Designing a minibinder for a Roadblock/LAMTOR2 domain

The surface this binder covers, on a Roadblock/LAMTOR2 domain-containing protein from Methanosarcinales, is a helical stretch of mostly small and nonpolar residues, bordered by glutamates at one end and flanked by polar loops. The 66-residue minibinder lays its first helix along that stretch, with its second helix alongside. Every structure and binding outcome here is computed, and nothing has been measured.

Target sequence: MTTMNALNQTLSDLHVRAAIEASAIVSRNGVLITANAPKDASLFAAMAATMLGAAEITAEGLHRKVPDRMIVESRYGRLIVTGAGRKMLLATLINPNTNLGMVLVEIEKTTENIVNIVERIRKLN

Starting binder: SRRKRERAVNHFDAAKRARLLLEASGDTSAQSTATIALLRRIEQAAVDYYEQVLRDEANGLGDDDD

A model of the two together, with the target as the first chain:
Amino acid sequence: MTTMNALNQTLSDLHVRAAIEASAIVSRNGVLITANAPKDASLFAAMAATMLGAAEITAEGLHRKVPDRMIVESRYGRLIVTGAGRKMLLATLINPNTNLGMVLVEIEKTTENIVNIVERIRKLN
Amino acid sequence: SRRKRERAVNHFDAAKRARLLLEASGDTSAQSTATIALLRRIEQAAVDYYEQVLRDEANGLGDDDD
Repeated sequence: MTTMNALNQTLSDLHVRAAIEASAIVSRNGVLITANAPKDASLFAAMAATMLGAAEITAEGLHRKVPDRMIVESRYGRLIVTGAGRKMLLATLINPNTNLGMVLVEIEKTTENIVNIVERIRKLN
Repeated sequence: SRRKRERAVNHFDAAKRARLLLEASGDTSAQSTATIALLRRIEQAAVDYYEQVLRDEANGLGDDDD
């Protein structure tokens, strides 16, 4: 199974297990790797990575620990941007009536899978 | 620290990518123009942060605490 296919499958599994409107795996330098549901997500990916990077640098300037995640709340839903190791992030969009706590559990499992997929390739080299 | 240097580079790259995509979109609205200008400032802030990390490393303060 290729890395891209494994990452695609990880997103598909997330959508089966949780009420996710849309999701994307993005490199921390803003490259869209893969997405489920959003079409033409390249600008969204770059902006999500920019937002998470800004939050991480801000946290360091005020505290010593990077944030676990960013959550942008609106009346149309929540955007959750979560780090997935040093290289990746997961962006997830949920509807306003979706239980955040339940989704965060599934997001954590998904970010662990992303890390394992990426580190597996690193160790093969 | 290596983590701080990587974070700075990633942040610069992400902001630059967003700006280039907006410029390529052809959207000349006031909102798009203002966003492009903001992204240029974010890119400069990422460079400034990277330079601060290098100064801290040269002074023996650059350990990565995360």

All mutations are in the binder. Each variant is built on, and compared with, the best design so far, called the parent.

With E43M+Y49R in place, the binder is predicted to outperform the starting design. Tyr49, on the second helix, lies against the target's Ile57 and hydrogen bonds to its Glu60. Arg49 keeps the Ile57 contact and forms a salt bridge with Glu60, a natural job for a long side chain with a charged tip. Position 43 has no steady target contact either way, and the binder's Leu22 loses touch with the target's Leu43. The salt bridge is the likeliest source of the gain, though the mutations are not tested separately. Both carry forward.

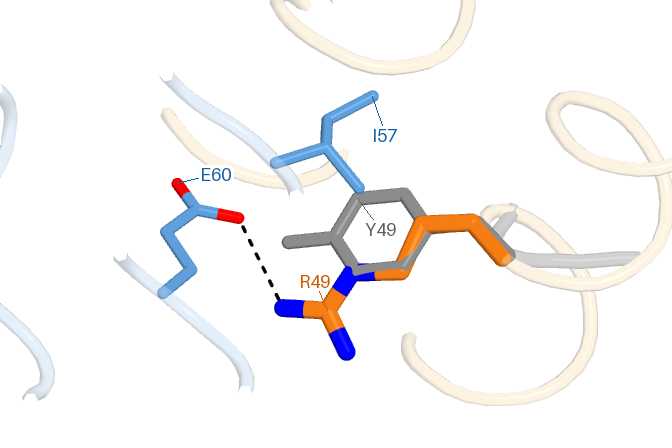
Y49R beside the target's Ile57 and Glu60, with the old side chain in gray, the new one in orange and target residues in blue. Here and below, any dashes link polar atoms that lie close in one sampled model; the discussion ignores those that don't recur across predictions.

A first look at A14Y+T35K suggests much weaker predicted binding. Ala14, on the first helix, nestles against the target's Asn29, Ala49 and Thr50, close enough for backbone hydrogen bonds with Asn29 and Thr50. The variant cannot be placed reliably on the target, so its contacts are unknown. Since the binder's Thr35 has no steady contact to lose, a tyrosine ring crowding the alanine's space is the main suspect.

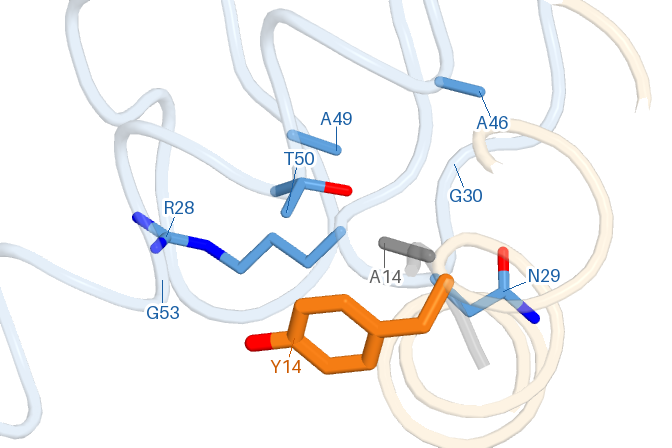
A14Y laid onto the parent's pose, near target residues including Asn29, Ala49 and Thr50.

Should E6K+A18L be made, recognition of the target is expected to deteriorate sharply. In the parent, Glu6 forms a salt bridge with the target's Arg86, and Ala18 sits against its Ala46 and Met47. No dependable binding arrangement emerges for the variant. Lysine would turn an attraction into a repulsion, and leucine may be too big for the gap, so either could be responsible.

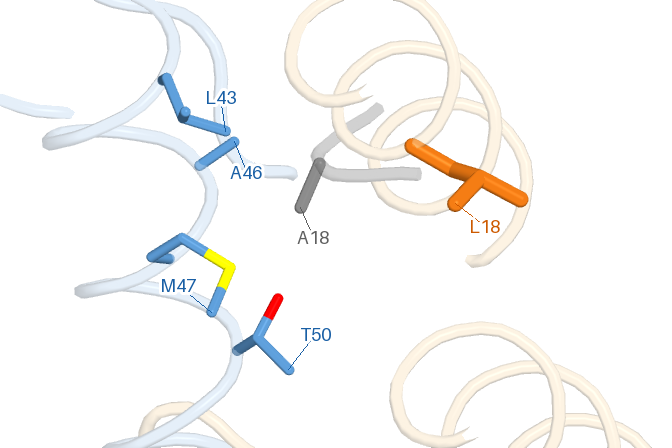
A18L laid onto the parent's pose, with the target's Leu43, Ala46, Met47 and Thr50.

In the A18S+L39R variant, predicted recognition is far poorer than in the parent, and again the binder's placement is uncertain. Ala18 and the second helix's Leu39 both normally touch the target's Met47. Serine is nearly alanine's size, so crowding is a weak explanation here. More plausibly, a hydroxyl and a charge make poor neighbors for methionine, though their effects cannot be separated.

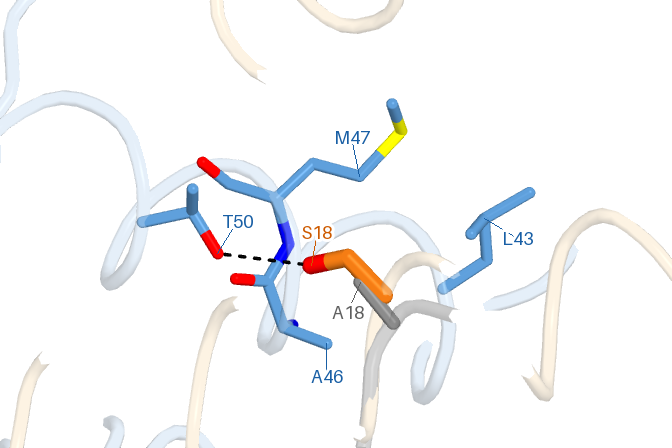
A18S with the target's Leu43, Ala46, Met47 and Thr50.

With H11L+A34Q, the binder beats the parent in predicted binding. Leu11 touches the same target residues as His11: Thr50, Gly53, Ala54 and Ile57. That patch is largely nonpolar and probably suits leucine better than a ring whose nitrogens need hydrogen bond partners. Position 34 makes no steady contact before or after, which points toward the leucine without proving it. The gain comes even though the binder's Arg7 gives up its salt bridge with the target's Glu56 and its contact with Ile57. Both mutations join the parent.

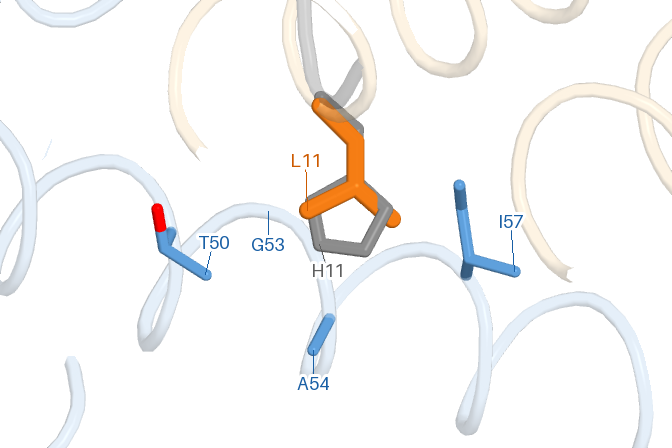
H11L against the target's Thr50, Gly53, Ala54 and Ile57.

On a quick pass, D13W+L61G seems neutral for predicted binding. Asp13 rests against the target's Asn29, whereas the much larger tryptophan only grazes it. Position 61, in a loop near the binder's end, has no steady contact as leucine or glycine. Close contact at position 13 appears dispensable, and the parent stays.

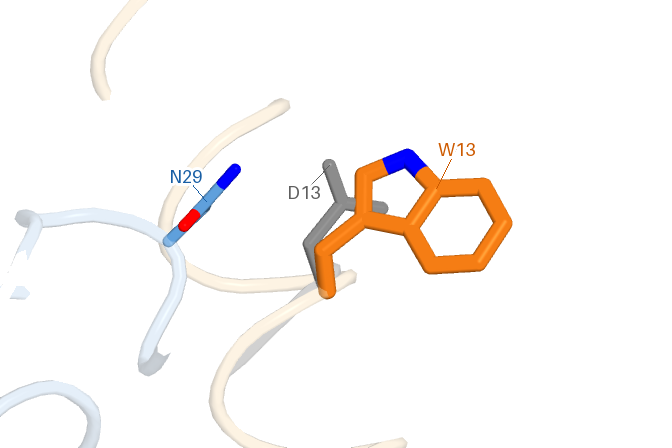
D13W beside the target's Asn29.

If D13W+S25K is made, recognition should improve, according to the prediction. Trp13 again just brushes the target's Asn29. Farther along the first helix, Ser25 has no steady partner, but Lys25 reaches the target's Asp40 and forms a salt bridge. The binder's Arg17 meanwhile loses contact with the target's Ala46. Because D13W made no apparent difference alongside L61G, the lysine probably supplies the gain by extending the interface to an unused charge. Both mutations are kept.

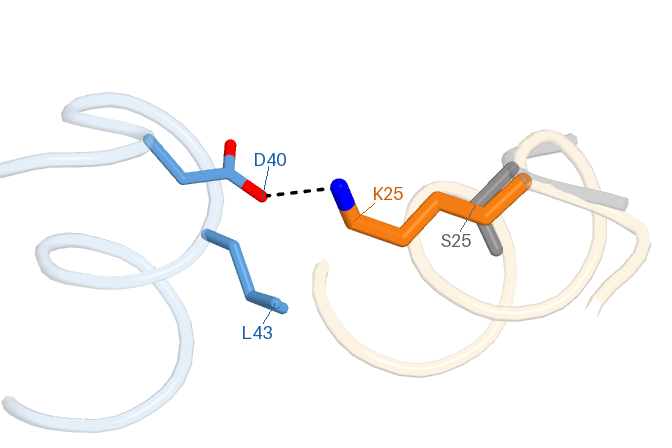
S25K with the target's Asp40 and Leu43.

In the A30P+L61G variant, modelled recognition is about equal to the parent's. Neither position holds a steady target contact before or after. Proline often disrupts helices, but position 30 lies near the start of the second helix, where it is more easily accommodated. Neither mutation is adopted.

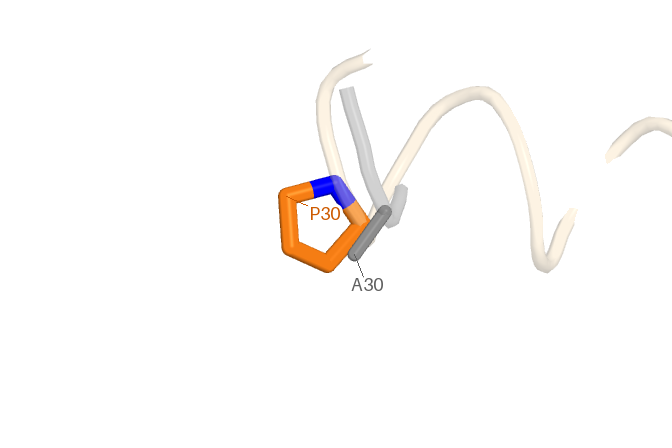
A30P, with no target residue close enough to draw.

With K16R+R40L in place, the binder roughly matches the parent in predicted binding. These positions, one on each helix, stay out of steady contact with the target. The binder's Arg17 trades its hydrogen bond to the backbone of the target's Asn29 for renewed contact with Ala46, with no evident net effect. The parent is unchanged.

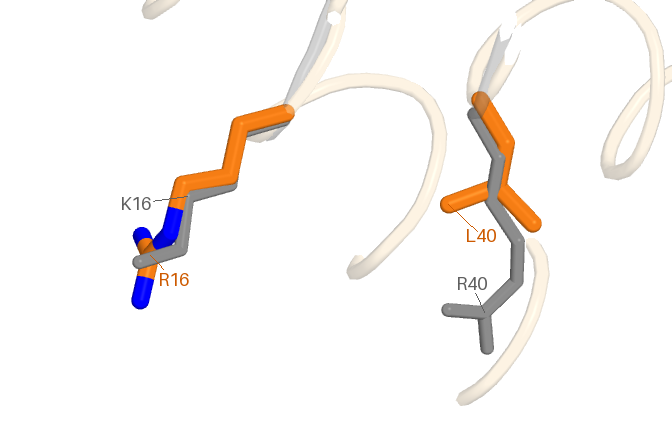
K16R and R40L, with no target residue near enough to show.

At first pass, V9T+L61G leaves predicted binding about where it was. Threonine resembles valine in shape but adds a hydroxyl, and neither finds a steady partner from this spot on the first helix. Gly61 again contributes no contact, and the pair is not carried forward.

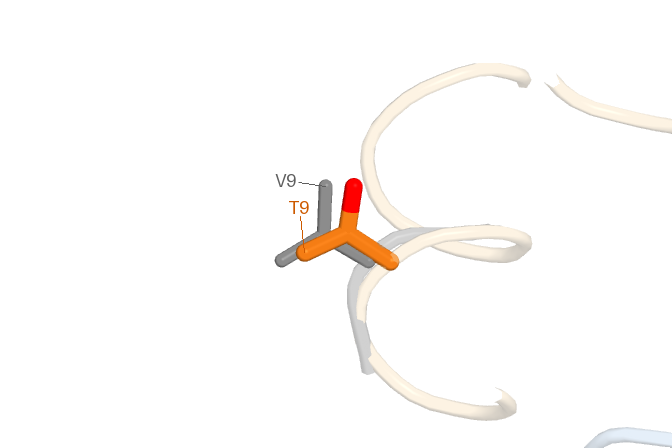
V9T, with no target residue within drawing range.

Should N10Y+L21I be made, recognition is predicted to deteriorate. Tyr10 touches the target's Arg28 and Asn29, as Asn10 does, and Ile21 keeps Leu21's contacts with the target's Ser42 and Leu43. The binder even gains contacts: Arg7 forms a salt bridge with the target's Glu56, Trp13 settles against Asn29, and Arg17 meets Ala46. The contacts do not explain the decline, a reminder that more of them need not mean a better design.

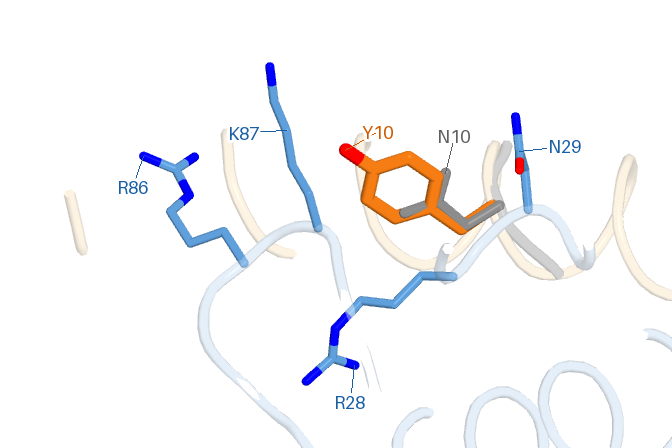
N10Y with the target's Arg28, Asn29, Arg86 and Lys87.

In the A14V+K25M variant, computed recognition falls far below the parent's. Val14 still touches the target's Asn29, Ala49 and Thr50, but the backbone-to-backbone hydrogen bond with Asn29 is gone, suggesting that the branched side chain holds the helix away from the loop. Nearby, the binder's Arg17 loses the target's Val31, and Asn10 trades its snug contact with Arg28 for a hydrogen bond to that residue's backbone. Uncharged Met25 gives up the salt bridge and only skims the target's Asp40 and Leu43. Both mutations could contribute.

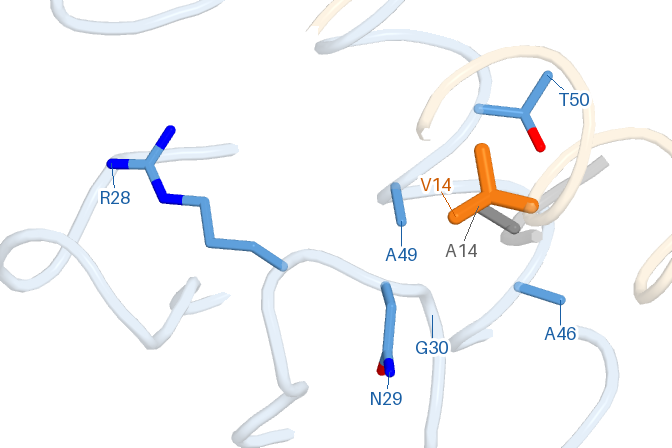
A14V among target residues including Asn29, Ala49 and Thr50.

With A14V+I42L, the binder is predicted to underperform the parent by a wide margin. Lys25 is retained this time, yet Val14 again lacks the backbone hydrogen bond to the target's Asn29. On the second helix, Ile42 sits against the target's Thr50, which Leu42 hardly reaches. The binder's Leu11 also loses Thr50, and Asn10 no longer nestles against the target's Arg28 and Asn29, though it hydrogen bonds to the Arg28 backbone. Large losses with different partner mutations strengthen the case against valine at position 14.

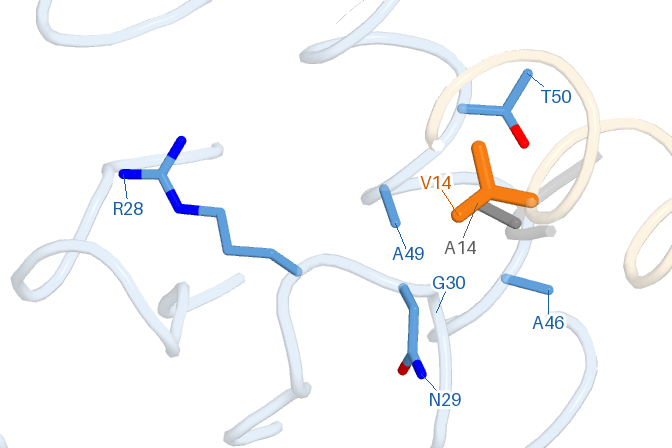
A14V with nearby target residues including Arg28, Asn29 and Thr50.

A quick look at W13E+A14S shows little change in predicted binding. Glu13 lies against the target's Asn29 and hydrogen bonds to it, where tryptophan makes only glancing contact. Ser14 preserves alanine's contacts, including the backbone bond with Asn29, and adds hydrogen bonds to the side chain and backbone of the target's Thr50. Set beside tyrosine and valine, this suggests that small size is what position 14 needs. The extra bonds bring no clear gain, perhaps because polar groups must shed water to form them, and the parent stays.

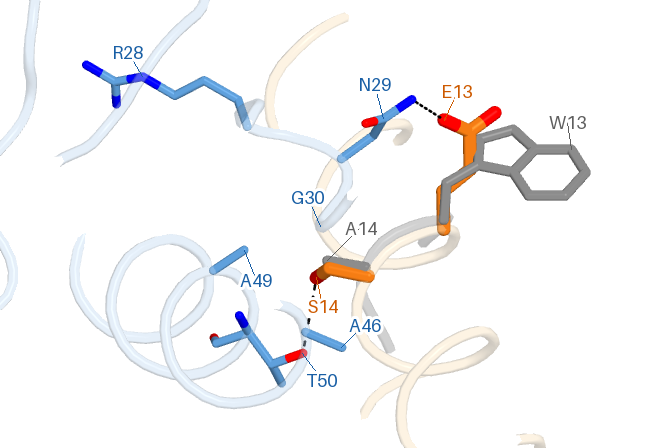
W13E and A14S near target residues including Asn29, Ala49 and Thr50.

Making A15L+R49H is expected to weaken recognition greatly. Ala15 has a backbone hydrogen bond with the target's Thr50, which Leu15 replaces with simple contact. His49, shorter than arginine and usually uncharged, keeps the target's Ile57 but loses the Glu60 salt bridge. The binder's Arg7 regains Ile57, while its Leu39 and Ile42 lose the target's Met47 and Thr50, respectively. The second helix thus loses much of its hold, perhaps wedged away by the leucine, released by the histidine, or both.

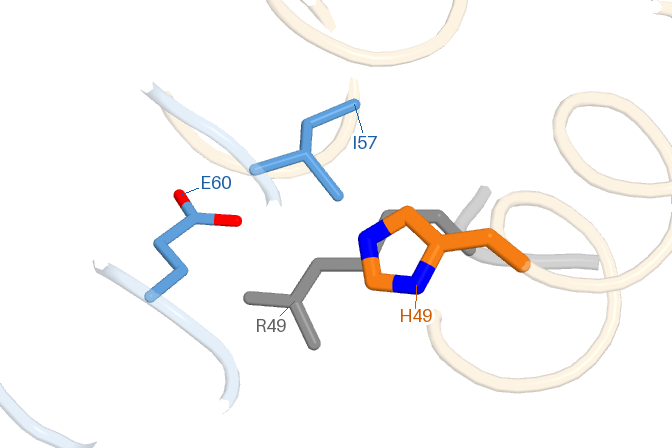
R49H beside the target's Ile57 and Glu60.

In the N10P+K25N variant, predicted recognition is much poorer than in the parent. Pro10 still touches the target's Arg28 and Asn29, but proline has no backbone hydrogen to donate and is likely to strain the middle of a helix. Asn25 loses the salt bridge to the target's Asp40 and merely brushes Leu43. Regained contacts from the binder's Arg7 and Arg17 do not compensate. Both variants that remove Lys25 fare badly, although each carries another suspect mutation.

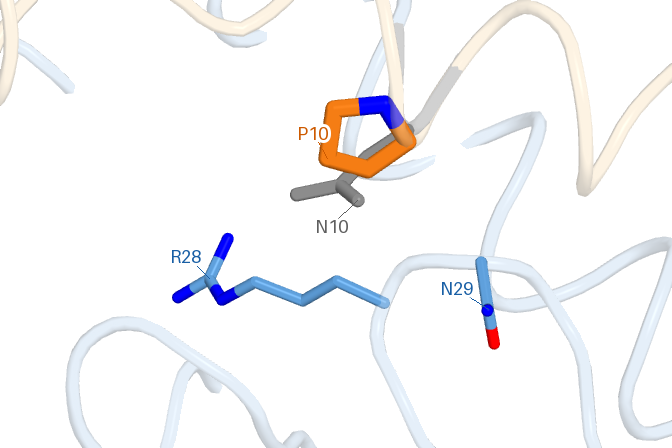
N10P beside the target's Arg28 and Asn29.

With R17Y+L22K in place, the binder falls far short of the parent in predicted binding and has no trustworthy position on the target. In the parent, Arg17 hydrogen bonds to the backbone of the target's Asn29 and lies along Gly30 and Val31, while Leu22 touches the target's Leu43. A rigid tyrosine may be unable to follow arginine's path, and lysine would put a charge beside a nonpolar partner. Either could explain the loss.

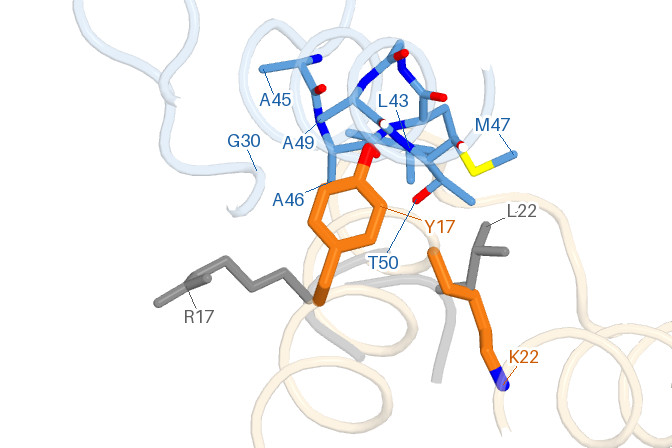
R17Y and L22K laid onto the parent's pose, near target residues including Gly30, Leu43 and Ala46.

The best design overall is the one reached with D13W+S25K, carrying H11L+D13W+S25K+A34Q+E43M+Y49R relative to the start. Its predicted binding is far better than the starting design's, and its interface is modelled with confidence.

Final binder: SRRKRERAVNLFWAAKRARLLLEAKGDTSAQSTQTIALLRRIMQAAVDRYEQVLRDEANGLGDDDD

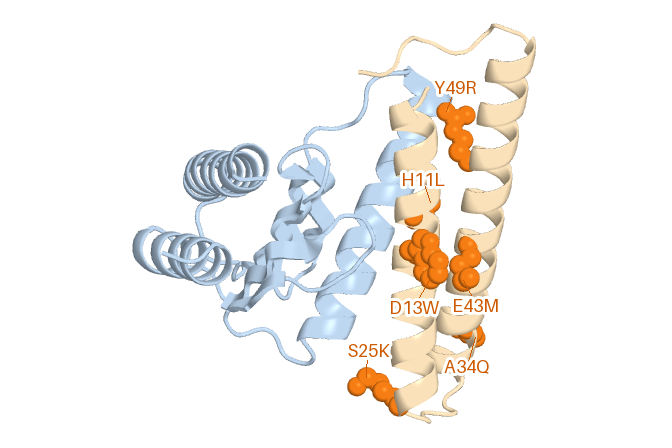
The final complex, with the target in pale blue, the binder in pale orange and side chains that differ from the start as orange spheres.

The predictions favor a binder with small residues where its first helix comes closest to this target: alanine or serine at position 14, by the target's Asn29 and Thr50, and alanine at 15 and 18. Around these they favor nonpolar side chains, with the binder's Leu11 over the target's Gly53, Ala54 and Ile57, Leu21 and Leu22 at its Leu43, Leu39 at its Met47, and Ile42 at its Thr50. Along the target's Arg28 to Val31 loop, the best design keeps Asn10 and Arg17.

At the edges, the predictions favor long, positive side chains, with the binder's Lys25 meeting the target's Asp40, and Arg7 and Arg49 meeting its Glu60. Binder positions 9, 13, 16, 30, 40 and 61 tolerate the changes tried. The things to avoid, with the caveat that every mutation was tested in a pair, are bulk at positions 14, 15 and 18, charges facing the target's Leu43 and Met47, proline in the middle of the first helix, and loss of the salt bridges from positions 25 and 49.